The target is an SH3 domain-containing protein from Photobacterium ganghwense.

Target sequence: MKLYKVTRQHRSEYPHPIHFAKGATLFVGEEYQGQEEWHNWFYCRTEDGAAGWVPEQIFKRITNDTAIALKSYTARELNVDEGDTLYGSTRMNGWIWCEFPNCSNKVETSGWVPIDNLTDACTLTQC

Starting minibinder sequence: SSVPELRAEAQRRYDEVLALMAKIGFAGGPAYNFRRYYERLDRNSEDALRRFIRNAKRVLAMLKRMEAAQ

The two are predicted to dock like this:
């Protein structure tokens, strides 16, 4: 993990992000047709009706339209304010999985944040 | 040069994609990434403009298929 400083606030536009556990059944729809990526994203639904974009590496197809989750996954985005400090880990398609470095009263403490809204926290050791 | 015409087309395609995204409730990382792609677009580069226009057309076709499936 690496420390980042938020340079531009982010607010989730995803009020009900898809999430599921390893082993969940997924219904697989459209492949994302946007910018070139070497990891394909597919629009999936869970059995309880949640929907969202899921990287192909997260699931194994059983039929043309169904799959089993190989890993737990969430599309949850993290609300952050300019000046916040975050730990970041996995990077995917212009986003970083982040978490707040300490306990807070925030409802969510982890989620995806756009890379463009972050900068390296070079001031951790007094830059 | 064709850059002014390409800028105008890029704007039209962008607006079409955003309108259809809003209409069908398309949200999340891909929607955000598409808006950032346009925001960062080099509007002085013919090659960059042409690539954006092609991408926007592919996204629009995908969104139309998703709309039809609803």
């Amino acid at each position: 993990m690496k420390l980042y400083k938020v340079t531009r606030q982010h607010r989730s536009e995803y009020p009900h992000p898809i999430h599921f556990a390893k082993g969940a059944t997924l219904f697989v729809g459209e492949e994302y047709q946007g910018q070139e990526e070497w990891h394909n994203w597919f629009y999936c639904r869970t059995e309880d009706g949640a929907a969202g974009w899921v990287p192909e590496q997260i699931f194994k197809r059983i039929t043309n339209d169904t799959a089993i989750a190989l890993k737990s996954y969430t599309a949850r985005e993290l609300n952050v304010d300019e000046g916040d400090t975050l730990y970041g880990s996995t990077r995917m398609n212009g986003w970083i999985w982040c978490e707040f470095p300490n306990c807070s009263n925030k409802v969510e403490t982890s989620g995806w944040v756009p890379i463009d809204n972050l900068t390296d926290a070079c001031t951790l050791t007094q830059c | 040069s064709s850059v002014p015409e390409l800028r105008a087309e890029a704007q039209r395609r962008y607006d079409e994609v955003l309108a259809l995204m809003a209409k069908i409730g398309f949200a999340g990382g891909p929607a955000y990434n598409f808006r950032r792609y346009y925001e960062r677009l080099d509007r002085n580069s013919e090659d960059a403009l042409r690539r954006f226009i092609r991408n926007a057309k592919r996204v629009l076709a995908m969104l139309k298929r998703m709309e039809a499936a609803q």

All structures here, and all gains, losses and ties in binding, are computed rather than measured.

Is the binder's N55H variant expected to keep, gain or lose binding to the target? It is predicted to gain, and becomes the baseline. In helix 3, N55 hydrogen-bonds to the backbone of target G34, whereas histidine bonds to target Y32. Binder R51 also gains a salt bridge to target E36, and the new links may outweigh binder M62's lost contacts with target Y32 and Q33.

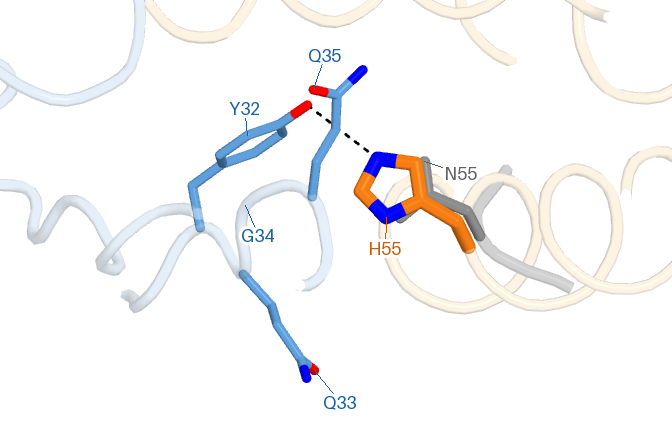
N55H near target Y32, Q33, G34 and Q35, with the old side chain gray, the new one orange and target residues blue. Throughout, dashed lines are the polar contacts of just the one model drawn; the discussion ignores those that don't recur across predictions.

Is F34R a help, a hindrance or neither? A large hindrance, by prediction. F34, in helix 2, only grazes target Y32, and the variant cannot be placed reliably, so contacts offer little explanation. Perhaps the phenylalanine supports the binder's own fold.

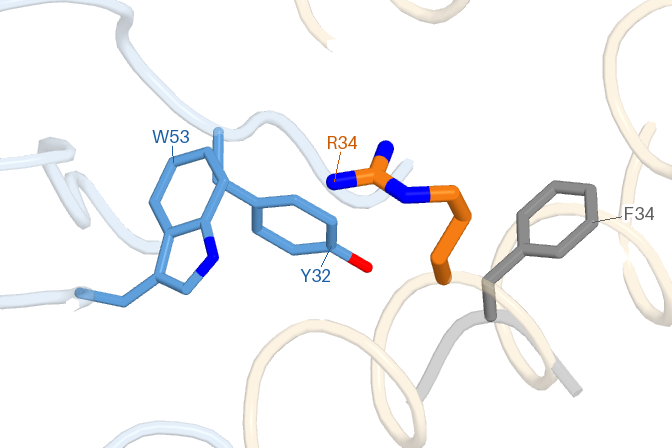
F34R near target Y32 and W53.

Does A27Q make the binder bind better? No, predicted binding stays about the same. This loop alanine lightly brushes target E13, Y14 and W53. Glutamine adds a hydrogen bond to the E13 backbone, which may only repay the cost of shedding water. A27 stays.

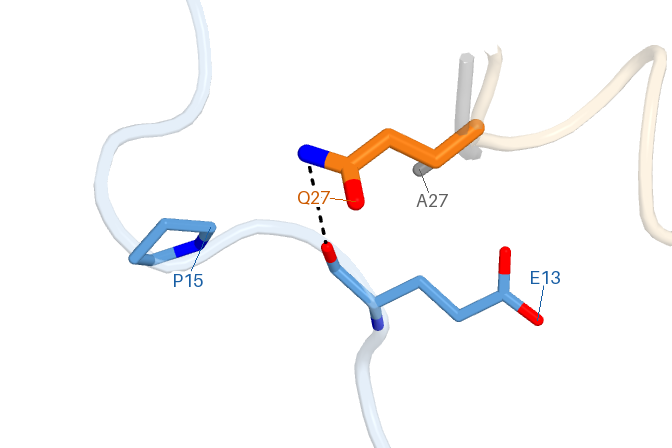
A27Q near target E13 and P15.

True or false: A27L and the baseline bind about equally? True, as modelled. Leucine rests against target E13 more fully than alanine does, but greasy contact with a charged residue probably earns little. The baseline is unchanged.

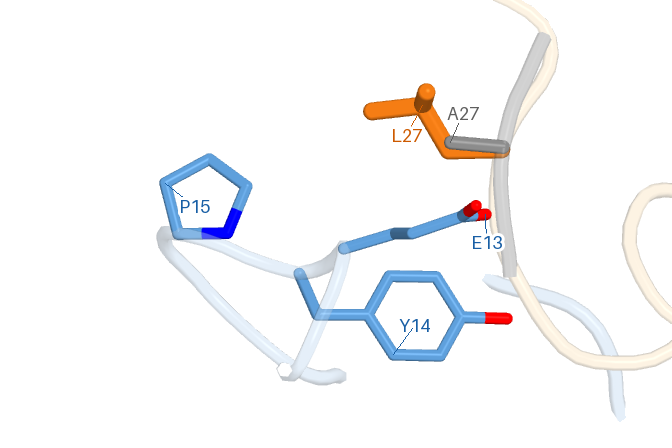
A27L near target E13, Y14 and P15.

What is the net effect of R36D? A predicted loss in binding. In helix 2, R36 forms a salt bridge with target D116, despite lying near the positive target R8. Aspartate instead puts a negative charge beside D116, suggesting repulsion. Binder R51 also loses its bridge to target E36.

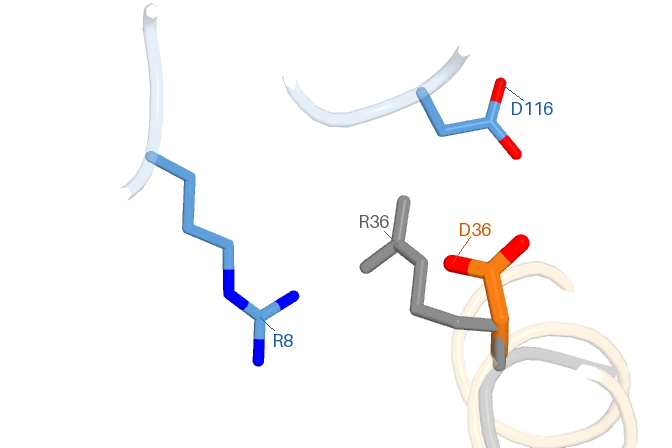
R36D near target R8 and D116.

Should F26V keep, gain or lose binding? It is expected to lose. Both side chains reach target W53 from the loop, but binder R51 and R58 lose their links to target E36 and Q33, respectively. The shorter, beta-branched valine may change how the binder sits.

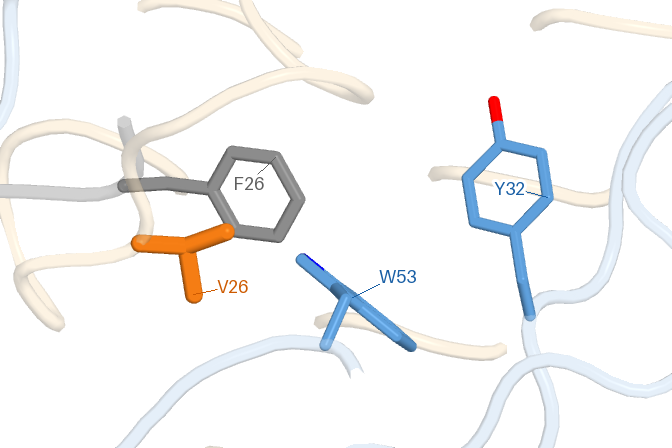
F26V near target Y32 and W53.

What is the verdict on N33G+R58G+M62P+R65K: help, hindrance or neither? A severe predicted hindrance, with no dependable model of the complex. In the baseline, helix 2's N33 hydrogen-bonds to target W95 and the N93 backbone. From helix 3, R58 bonds to target Q33, M62 meets target E30 and W53, and R65 pairs with that glutamate. Glycine and proline could remove contacts and weaken the helices, but no single mutation can be blamed.

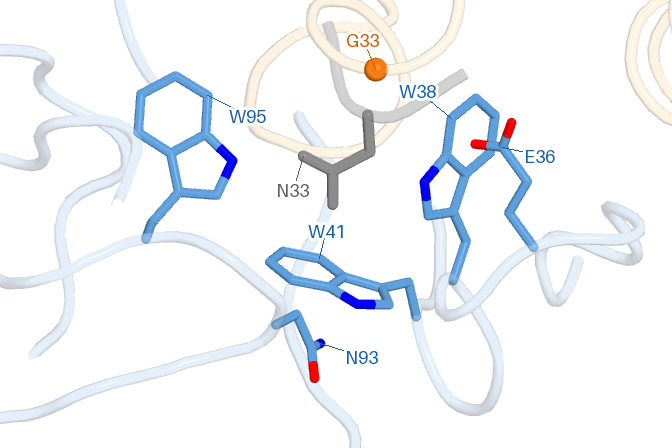
N33G near target E36, W38, W41, N93 and W95.

Does R65L improve binding? No, the variant is predicted to bind worse. R65 in helix 3 forms a salt bridge with target E30, which the uncharged leucine scarcely reaches. Binder H55 loses its bond to target Y32, and binder M62 leaves target E30 and W53, so the bridge may help position this helix.

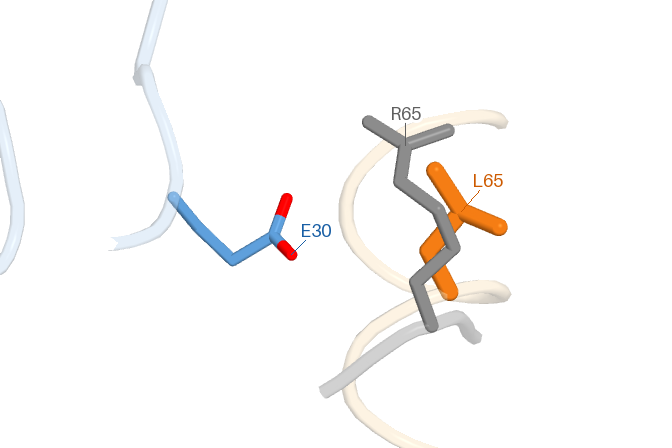
R65L near target E30.

R36L+R58I+M62E+M66I binds about as well as the baseline: true or false? False; computed binding is far worse, and no trustworthy placement emerges. The mutations remove the arginines that engage target D116 and Q33, along with helix 3's methionines against target E30 and W53. A glutamate at binder position 62 might repel target E30, though the effects cannot be separated.

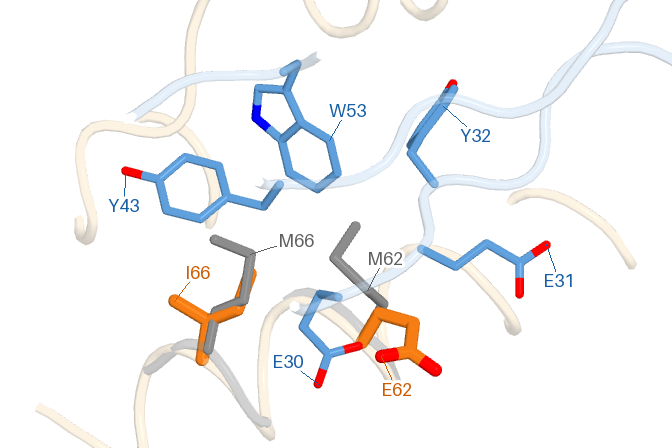
M62E+M66I laid onto the earlier design's pose, near target E30, E31, Y32, Y43 and W53.

What does G29I do to binding overall? It brings a predicted loss. G29, early in helix 2, makes only glancing contacts, while isoleucine presses against target W41, W95 and W112. The bridge from binder R51 to target E36 disappears, however. A beta-branched side chain may fit awkwardly here despite its added contact.

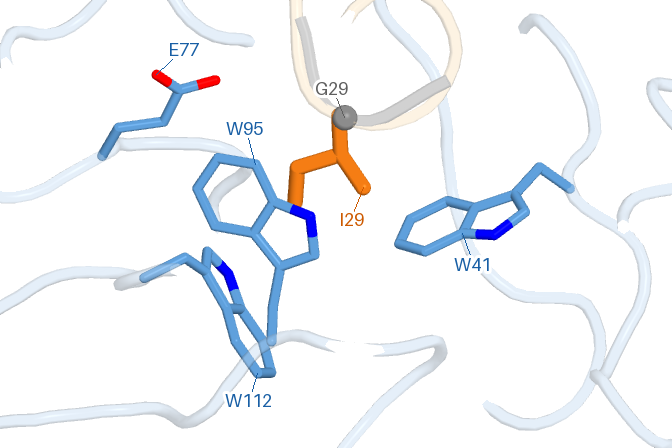
G29I near target W41, E77, W95 and W112.

Is the binder's Y32L variant likely to keep, gain or lose binding? It is predicted to gain, and the baseline becomes N55H+Y32L. Leucine preserves this helix 2 position's contacts with target W95 and P114, giving up target H10 and a hydrogen bond to target N117. Binder R36 now bonds to N117 instead of bridging to target D116. Nonpolar contact seems to matter more here than the tyrosine hydroxyl.

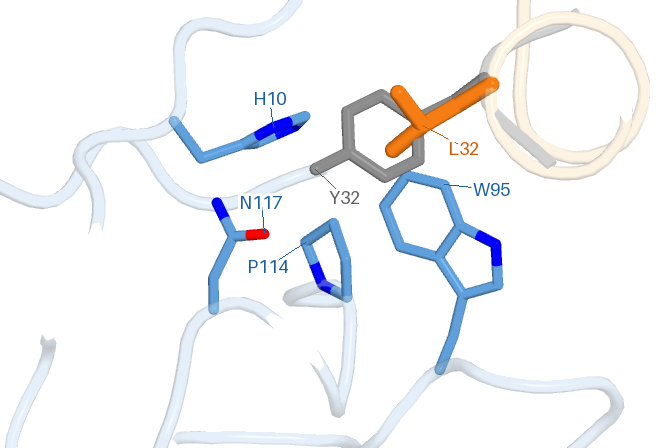
Binder Y32L near target H10, W95, P114 and N117.

Does M66F help, hinder or do neither? Neither, in the prediction, so the baseline stands. Methionine in helix 3 touches target E30 and W53, whereas phenylalanine meets target Y43 and W53. The aromatic contact may be offset by binder H55 and R58 losing their hydrogen bonds to target Y32 and Q33.

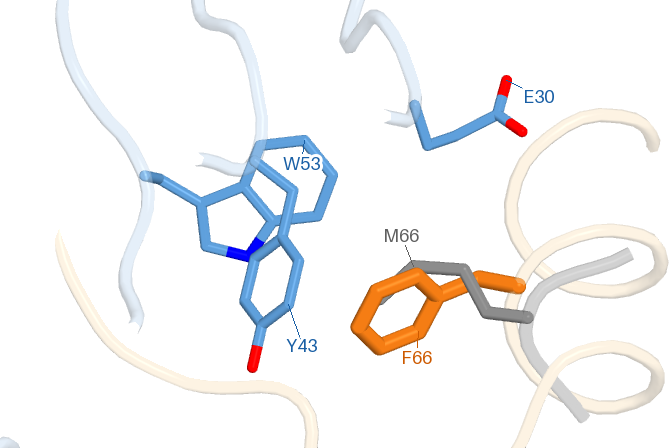
M66F near target E30, Y43 and W53.

Does P30E strengthen binding? No, predicted binding falls sharply. P30 in helix 2 nestles among target Y32, W41 and W53, and the variant has no reliable bound structure. Those rings suit proline's compact, nonpolar shape, and burying a charge among them is probably costly.

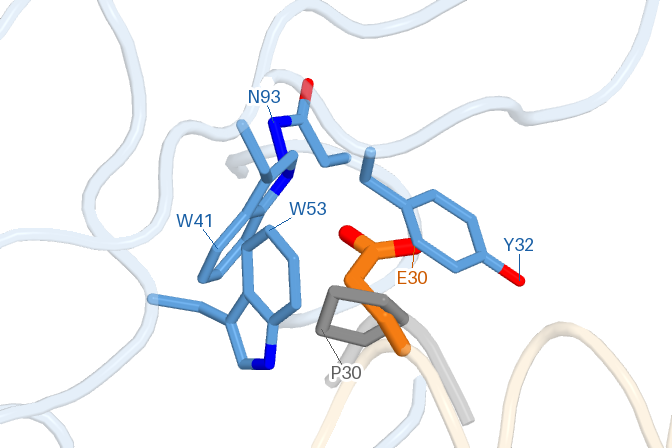
P30E near target Y32, W41, W53 and N93.

True or false: F26L roughly matches the baseline? True for predicted binding, and F26 is retained. Leucine trades contact with target W53 for target Y43. Given the earlier valine result, this loop position may need hydrophobic reach more than an aromatic ring.

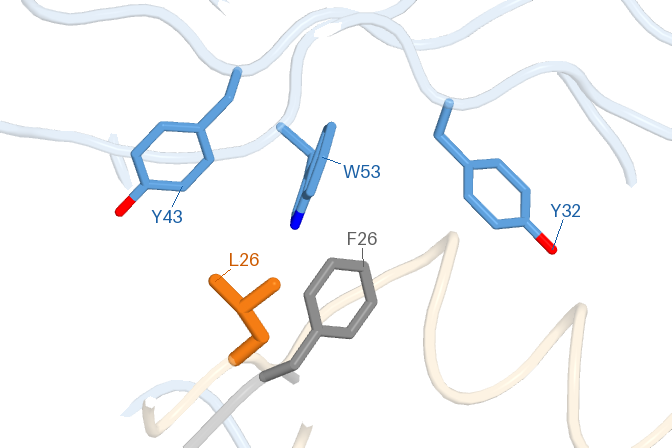
F26L near target Y32, Y43 and W53.

What is the net result of G29H? No clear change in computed binding, so it is not adopted. Unlike glycine, histidine lies firmly against target W41, A75, E77, W95 and W112, and it bonds to the A75 backbone. There appears to be room for bulk, though burying a polar ring may cancel the benefit.

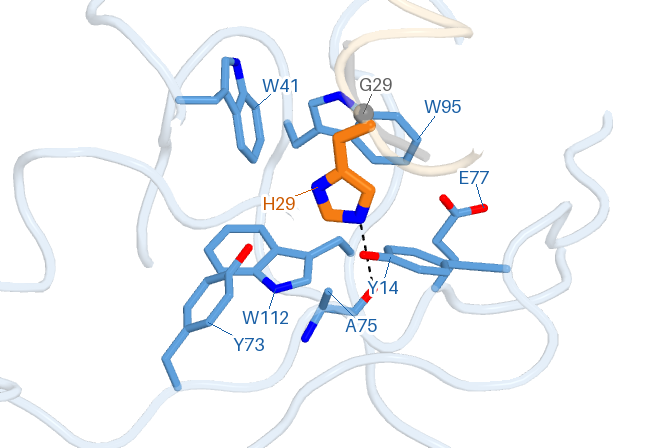
G29H near target W41, A75, E77, W95 and W112.

Would A27Y+G29M+L32F+M66F keep, gain or lose binding? It is expected to gain, and becomes the baseline. In the loop, Y27 lies against target Y14 and P15, where alanine offered little. In helix 2, M29 fills the space by target W41, A75, E77, W95 and W112, perhaps helped by its flexible, unbranched chain, and F32 adds target H10 to leucine's contacts. In helix 3, F66 adds target Y43, while H55 loses its bond to target Y32. M66F alone is neutral and the others are untested singly, so the credit belongs to the set.

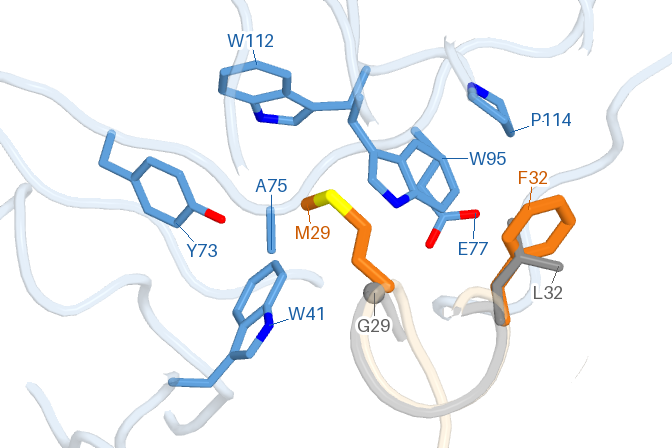
G29M+L32F near target W41, A75, E77, W95, W112 and P114.

The best design is the starting binder with A27Y+G29M+Y32F+N55H+M66F. It has a confidently modelled interface and is predicted to bind far better than the start.

Final sequence: SSVPELRAEAQRRYDEVLALMAKIGFYGMPAFNFRRYYERLDRNSEDALRRFIRHAKRVLAMLKRFEAAQ

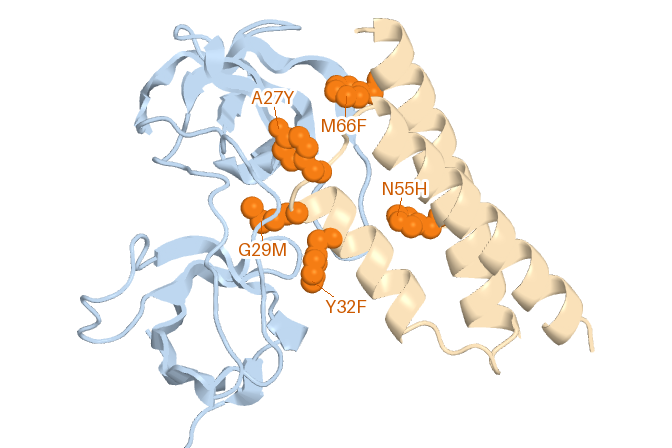
The final complex, with the target pale blue, the binder pale orange and side chains that differ from the start as orange spheres.

The predictions favor a binder that covers this target's aromatic residues with nonpolar side chains: phenylalanine or leucine at 26, proline at 30, leucine at 32, and methionine or phenylalanine at 66. Binder Y27, M29, F32 and F66 are favored as a group. Around that center, they favor histidine at 55 and arginine at 36, near target D116 and N117. Arginine also beats leucine at 65, although its bridge to target E30 is absent from the final model. Binder N33, R58 and M62 remain in the interface, but their individual worth is untested.

The predictions disfavor glutamate at binder position 30, arginine at 34, aspartate at 36, and the beta-branched valine at 26 and isoleucine at 29. They also weigh against stripping several contacts at once. An extra contact or hydrogen bond does not by itself raise predicted binding, probably because the side chain's shape and polarity must also suit the site.